Swaps in a minibinder against a bacterial RimJ/RimL family protein N-acetyltransferase

Target sequence: MKVNLCSACDVPKLAEMNKYLIEDEKSDNPMQLVELEHRMSEFLDTDYNAYFFVEENEVVGYALVRNLPEGFYLRQFFIDRDFRRKHYGTQAFNELLKVLNTNNIGIDVLPWNERGLSFWKSLGFKEAAISMKLK

Starting binder sequence: MTNEQLKARLEQLKDFLKRVDEKYEAGEIDKEDAKAIIRWFNIKMSIIILRILENPATPELLRLLAEVYRLFVERFEYFFENFADEEDEQRQ

Folding the sequences together gives this model.
Amino acid sequence: MKVNLCSACDVPKLAEMNKYLIEDEKSDNPMQLVELEHRMSEFLDTDYNAYFFVEENEVVGYALVRNLPEGFYLRQFFIDRDFRRKHYGTQAFNELLKVLNTNNIGIDVLPWNERGLSFWKSLGFKEAAISMKLK
Amino acid sequence: MTNEQLKARLEQLKDFLKRVDEKYEAGEIDKEDAKAIIRWFNIKMSIIILRILENPATPELLRLLAEVYRLFVERFEYFFENFADEEDEQRQ
Repeated sequence: MKVNLCSACDVPKLAEMNKYLIEDEKSDNPMQLVELEHRMSEFLDTDYNAYFFVEENEVVGYALVRNLPEGFYLRQFFIDRDFRRKHYGTQAFNELLKVLNTNNIGIDVLPWNERGLSFWKSLGFKEAAISMKLK
Repeated sequence: MTNEQLKARLEQLKDFLKRVDEKYEAGEIDKEDAKAIIRWFNIKMSIIILRILENPATPELLRLLAEVYRLFVERFEYFFENFADEEDEQRQ
């Protein structure tokens, strides 16, 4: 599996996958595709970097990461439903760590995303904080 | 960022330059794509340079920075020249 750095030309495909990620996580984010494209373009104009996961010349998913003083923050991580096999999520994450050259990375998980929470815990993640909102 | 993480970013940008050449030769990059790539690449290089200025850097890291920027400049001339040709064709 290859991990390829994305450029501004990849924004349409990144945004399309971001739309699927929002659906998978059952997020209440109402953004339409054009708004997701704009936001993804803004991410790439900062210290966020996007990567495609490529298997046999097919893009199977993506990651969006930022390097903060305290460590990397993995804002988005997605494996396409057509490529969801038992080990592609684990393989992609492990290859991403090699590309980032880090073992210090954090992620946020929505509380109702039970599959995501189980997946990240299986990789050794521990709960660090709970984000709470008034309504 | 550590020197090793900055090296990793520069290597990724160098690998990107190789991939973009292949796409351009295959006709997969138009004029607007090239402008977006040039703008994006300069933003990424600027971020790396600022991170280097804020932290001690090894001579190895600085040589890699110079190499990546040199490769980009060579590719920039290539893109600019070919887009000028495309504009002339559209004027016809």

All structures and binding effects described here were computed, and none was measured.

Trial 1. Q12N+R19K changed the binder's first helix. Q12 had rested against target L5, Y51 and V99, hydrogen bonding to Y51 and the V99 backbone, while R19 had met target N4 and bonded to the L5 backbone. Predicted binding was greatly reduced, and the variant could not be placed reliably. Both replacements are shorter and may have fallen short of those partners.

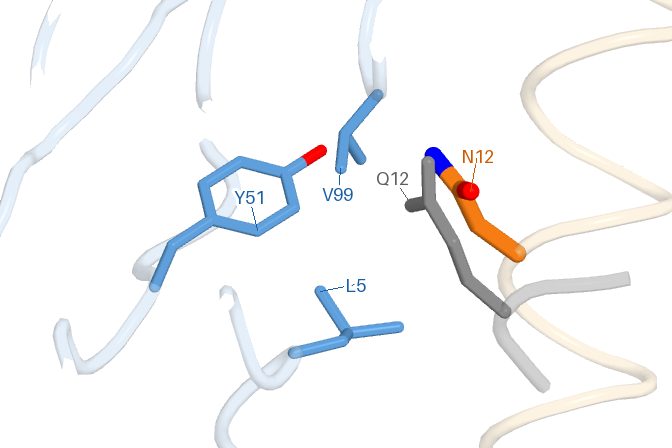
Q12N beside target L5, Y51 and V99, with the old side chain gray, the new one orange and target residues blue. Throughout, dashed lines are the polar contacts of just the one model drawn; the text goes by what most predictions agree on, which may be fewer bonds.

Trial 2. Q5I+K23W replaced two marginal residues: Q5 had grazed target N67, F72 and L100 through T102, and K23 had grazed target D10. Predicted affinity was lower. I5 settled against target F72, but W23 found no lasting partner, so the added hydrophobic surface apparently bought little.

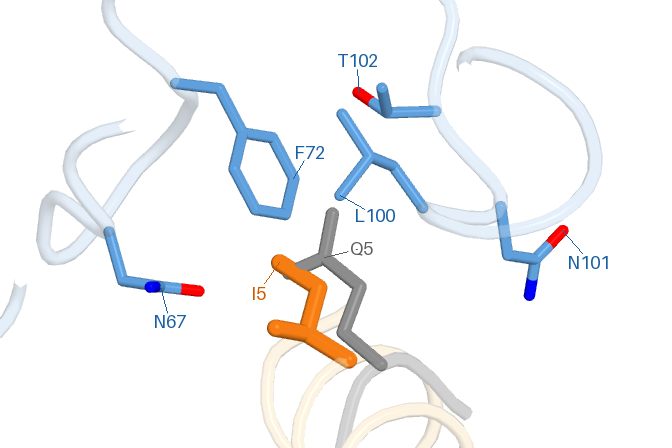
Q5I with target N67, F72, L100, N101 and T102.

Trial 3. R9K+K44R exchanged basic residues. R9 had lain against target F72, and K44, on the second helix, had hydrogen bonded to target N49 and the backbone of L44, T46 and Y48. Predicted binding fell sharply, leaving no trustworthy pose. Charge alone was evidently insufficient, perhaps because arginine's broad tip could not fit where lysine's compact ammonium group had sat.

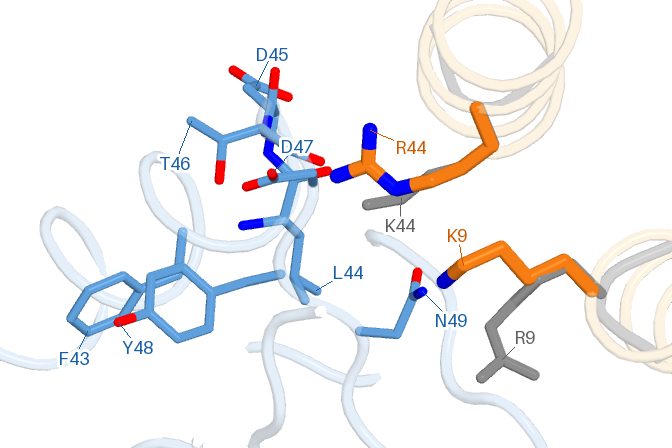
K44R+R9K laid onto the earlier design's pose, with target F43 through N49.

Trial 4. R19Y+D33F put aromatic rings in place of R19, the partner of target N4 and L5, and D33, which had touched target C9. Predicted affinity was far lower, and the binder's position was uncertain. Losing arginine's backbone hydrogen bond or crowding C9 could have been responsible.

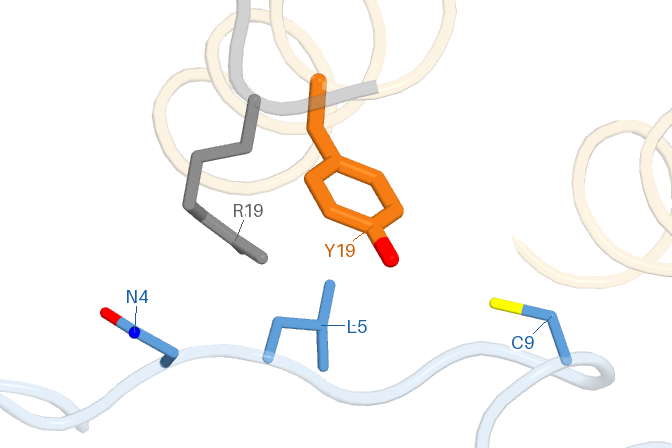
R19Y near target N4, L5 and C9.

Trial 5. Q12N+D33N shortened the residue contacting target L5, Y51 and V99 and neutralized the one beside target C9. Again predicted binding was greatly reduced, without a dependable pose. Sharing Q12N with trial 1 suggested that glutamine's reach mattered, although that swap was never tested alone.

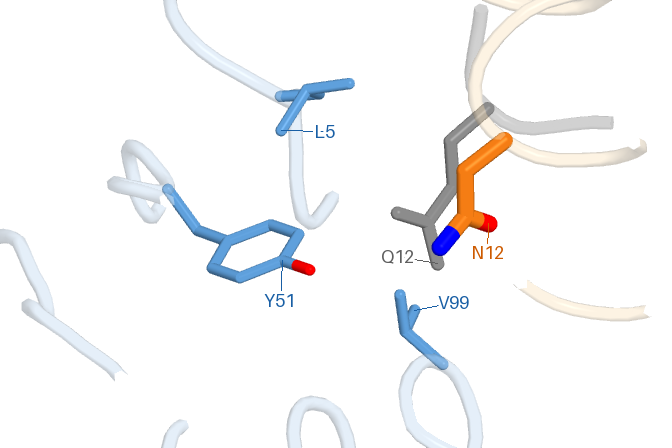
Q12N with target L5, Y51 and V99.

Trial 6. Q5T+A8W altered Q5, loosely near target N67 and F72, and A8, which had just brushed target V99. Predicted affinity dropped. W8 reached target N101 and binder A36 met target A8 and C9, but binder L13 left target L5 and binder I47 left target D47. The large ring may have nudged the binder out of position.

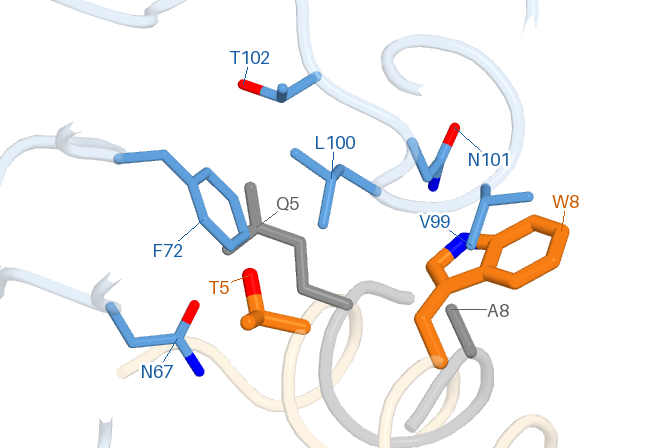
A8W+Q5T with target N67, F72 and V99 through N101 and T102.

Trial 7. R9Y+D33E replaced R9, against target F72, and lengthened D33, against target C9. Predicted binding was improved, and this became the best design so far. Y9 lay against target N49 and hydrogen bonded to it, while E33 still touched C9. Binder M1 gained a backbone-to-backbone hydrogen bond with target P69, and binder Q5 bonded to the target N101 backbone, though binder I47 lost target D47. Tyrosine's rigid ring and polar tip plausibly suited N49, but neither swap could be credited separately.

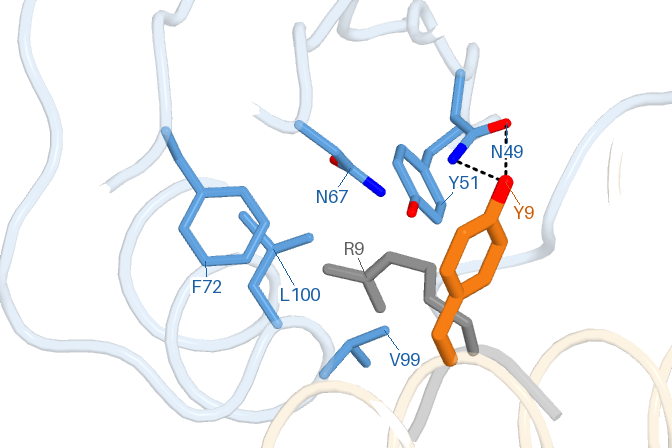
R9Y with target N49, Y51, N67, F72, V99 and L100.

Trial 8. Q5V+I37F changed Q5, now touching target F72 and bonded to the N101 backbone, and I37, which had rested on target C9. Predicted affinity was much lower than for the best design so far. V5 kept F72 but could not make the hydrogen bond, and F37 only skimmed C9. Binder Q12 lost target L5, though binder R51 bonded to target N67. Both the missing amide and a poorly fitting ring may have contributed.

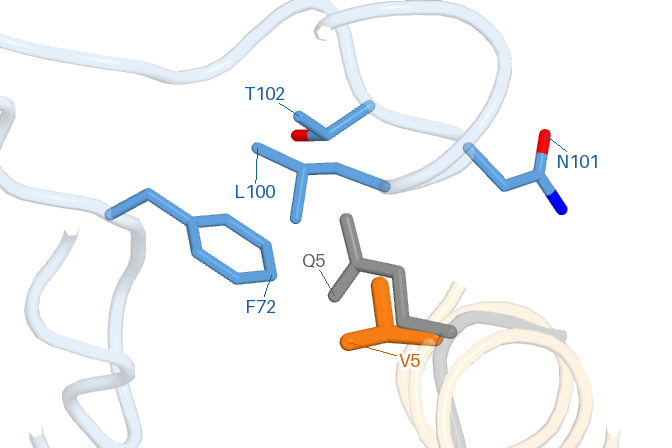
Q5V with target F72, L100, N101 and T102.

Trial 9. A36I+K44N enlarged A36, in faint contact with target A8 and C9, and shortened K44, the donor to target N49 and the nearby backbone. A large reduction in predicted binding followed. I36 did fit against A8 and C9, but N44 scarcely reached N49, and binder I47 lost target T46. The new packing seemingly could not repay the loss of lysine's hydrogen bonds.

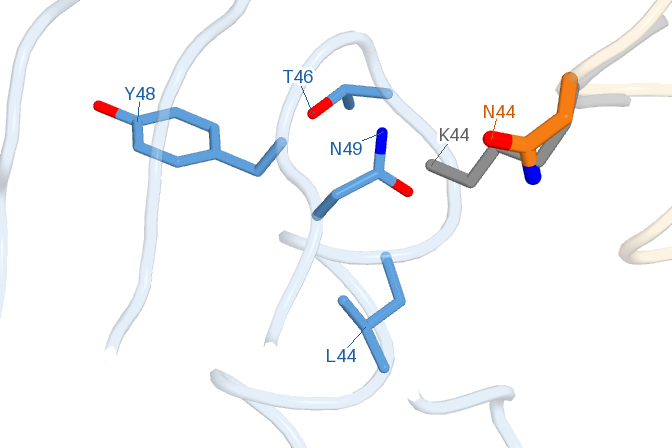
K44N with target L44, T46, Y48 and N49.

Trial 10. K44Q+I47V replaced the same hydrogen-bonding lysine and trimmed I47, which had leaned on target T46. Predicted affinity was far lower. Q44 only brushed target L44 and N49, and V47 hardly met T46. A neutral amide was probably a poor substitute for a positive charge among backbone carbonyl oxygens.

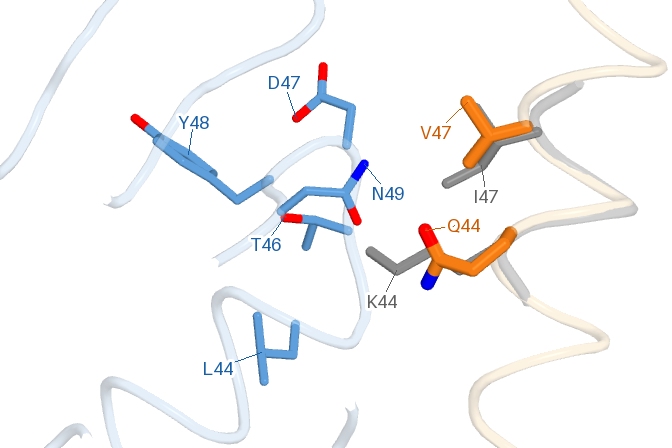
K44Q+I47V with target L44, T46, D47, Y48 and N49.

Trial 11. A36K+L50A changed A36, at the edge of target A8 and C9, and L50, which had no persistent target contact. Predicted affinity was higher, and both swaps joined R9Y+D33E in the best design so far. K36 lay against C9, while A50 stayed clear of the target. Lysine's long aliphatic stem may have covered C9 while leaving its charge in water, but an indirect effect of L50A remained possible.

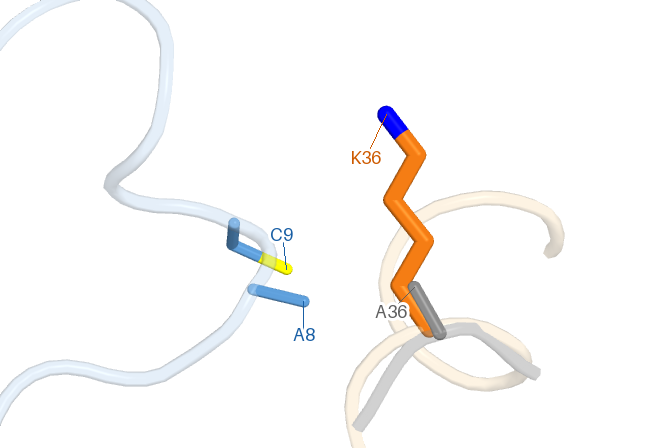
A36K beside target A8 and C9.

Trial 12. E33L+I43P replaced E33, beside target C9, and I43, against target D45. Predicted binding was greatly reduced. L33 kept C9, but P43 almost lost D45, binder K36 and I37 left C9, and the salt bridge from binder R39 to D45 broke. Proline lacks the backbone NH that a helix needs, so distortion of the second helix could explain such widespread losses.

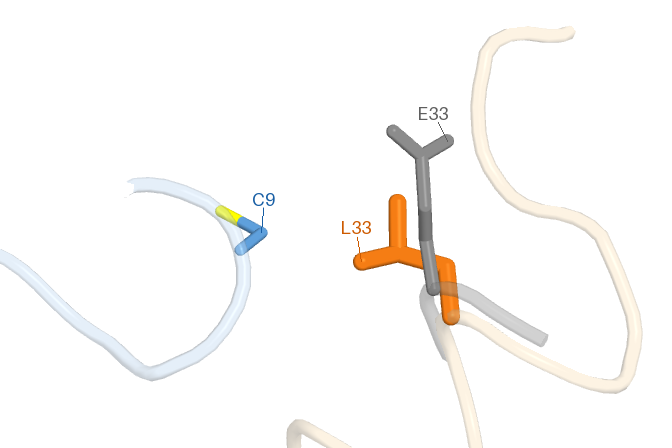
E33L beside target C9.

Trial 13. A8H+K44I changed A8, lightly touching target V99, L100 and N101, and K44, bonded to target N49 and the L44, T46 and Y48 backbone. Predicted affinity fell steeply, and no reliable complex emerged. Isoleucine cannot donate side-chain hydrogen bonds and probably left that polar site unsatisfied, though histidine's bulk may also have interfered.

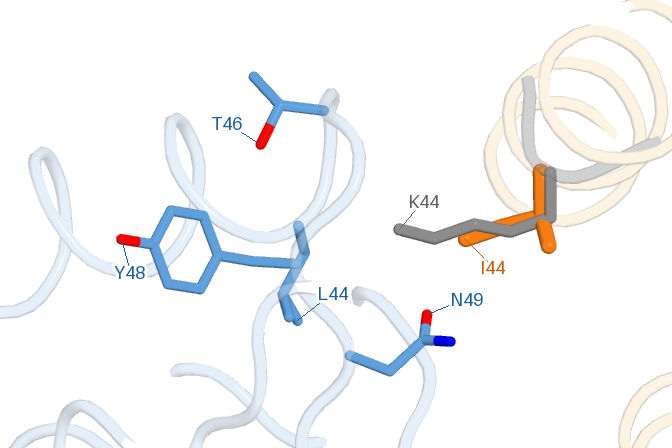
K44I laid onto the earlier design's pose, with target L44, T46, Y48 and N49.

Trial 14. A8L+R19P enlarged A8, near target V99 through N101, and replaced R19, the partner of target N4 and L5. Predicted binding was much reduced. L8 reached N101, but P19 made no lasting contact, binder M1 lost target F72 and binder Q12 lost target V99. Proline removed arginine's hydrogen bond and may also have bent the first helix.

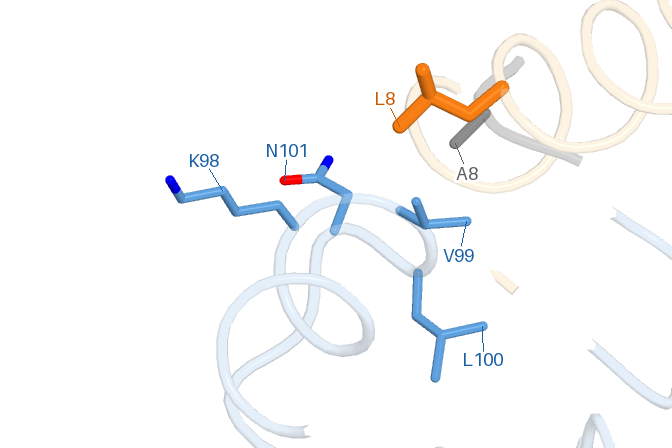
A8L with target K98, V99, L100 and N101.

Trial 15. M1H+I43T changed the binder's terminal M1, which had touched target N67 and F72 and bonded to P69 through its backbone, and I43, against target D45. Predicted affinity was lower. H1 kept those contacts and added hydrogen bonds to N67 and the L68 and P69 backbone. Binder Q5 and W40 also gained contact with target N101 and L44, respectively. T43 still touched D45, but binder R39 lost its salt bridge there, which may have outweighed the gains.

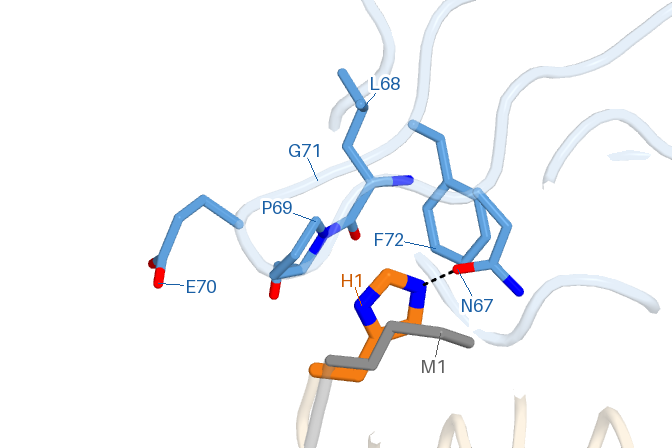
M1H with target N67 through F72.

Trial 16. M1L+I37L put leucine in place of M1, beside target N67, P69 and F72, and I37, on target C9. Predicted binding dropped sharply. Both leucines kept those partners, L1 added target G71, binder Q5 met target N101, and binder W40 bonded to the target L44 backbone. However, binder L13, R19 and E33 lost packing with target L5, N4 and C9, respectively. Small shape changes may have shifted the whole binder, though the local contacts did not explain so large a drop.

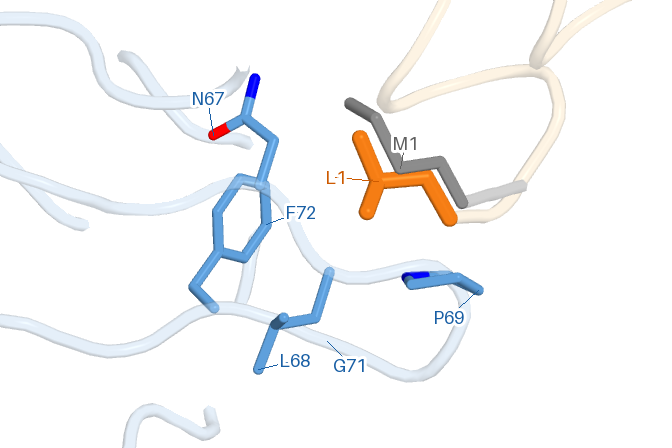
M1L with target N67, L68, P69, G71 and F72.

Trial 17. K44E+I47M reversed the charge facing target N49 and the L44, T46 and Y48 backbone, and replaced I47, beside target T46. Predicted affinity was far lower, with no credible placement of the binder. A carboxylate would likely be repelled by the carbonyl oxygens that had welcomed lysine.

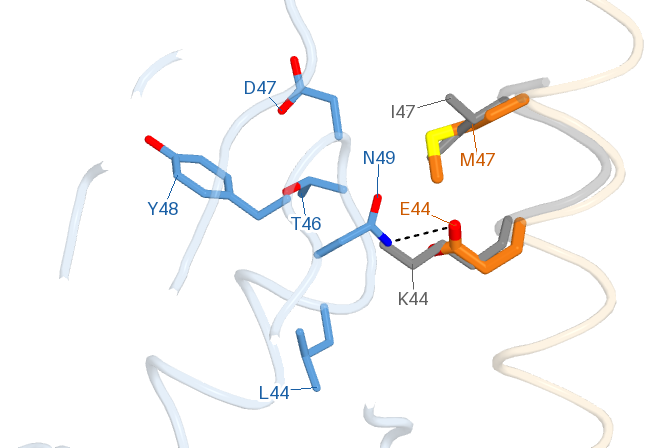
K44E+I47M with target L44, T46, D47, Y48 and N49.

Trial 18. I47T+R51L replaced I47, against target T46, and R51, which had formed a salt bridge with target D47 and bonded to the N67 backbone. Predicted binding was essentially unchanged, and the swaps were not kept. Neither new residue held a target contact, while binder Q5 met target N101 and binder K36 met target A8. The lost contacts may have contributed little, or the gains may have offset them.

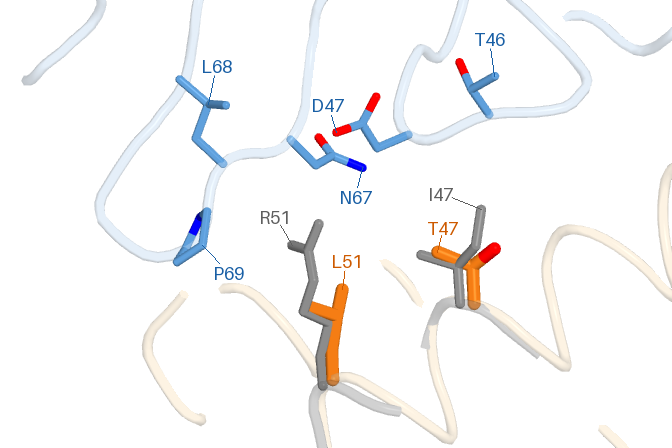
R51L+I47T with target T46, D47, N67, L68 and P69.

The best design overall came from trial 11 and carried R9Y+D33E+A36K+L50A. Its predicted affinity was much higher than that of the starting binder, and its interface was modelled with confidence.

Final binder sequence: MTNEQLKAYLEQLKDFLKRVDEKYEAGEIDKEEAKKIIRWFNIKMSIIIARILENPATPELLRLLAEVYRLFVERFEYFFENFADEEDEQRQ

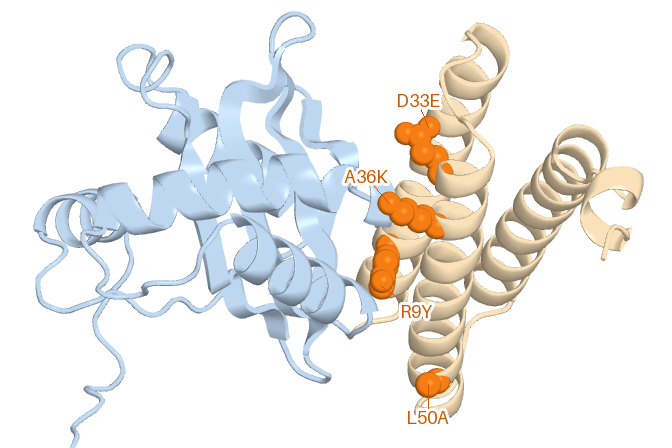
The final complex, with the target pale blue, the binder pale orange and side chains that differ from the start as orange spheres.

The swaps came in pairs, so preferences at single positions remain inferences. Most consistently, the predictions favored lysine at binder position 44, donating hydrogen bonds to target N49 and the backbone of L44, T46 and Y48. Every variant that replaced it had far lower predicted affinity. They also favored long polar side chains on the first helix: Q12 reaching target Y51 and V99, R19 reaching the target L5 backbone, and Q5 reaching the target N101 backbone. Binder Y9 supplied a ring and a hydroxyl for target N49.

Around target C9, the predictions favored flexible, charged E33 and K36 alongside branched I37, and at target D45 they favored binder I43 with the R39 salt bridge. Binder L13, F16 and W40 covered target L5 through A8 with hydrophobic side chains but were never swapped. Binder I47 and R51 appeared more tolerant. The predictions disfavored variants with proline in a contacting helix, bulk at binder position 8, replacements for M1, or new contacts gained at the expense of the central hydrogen bonds.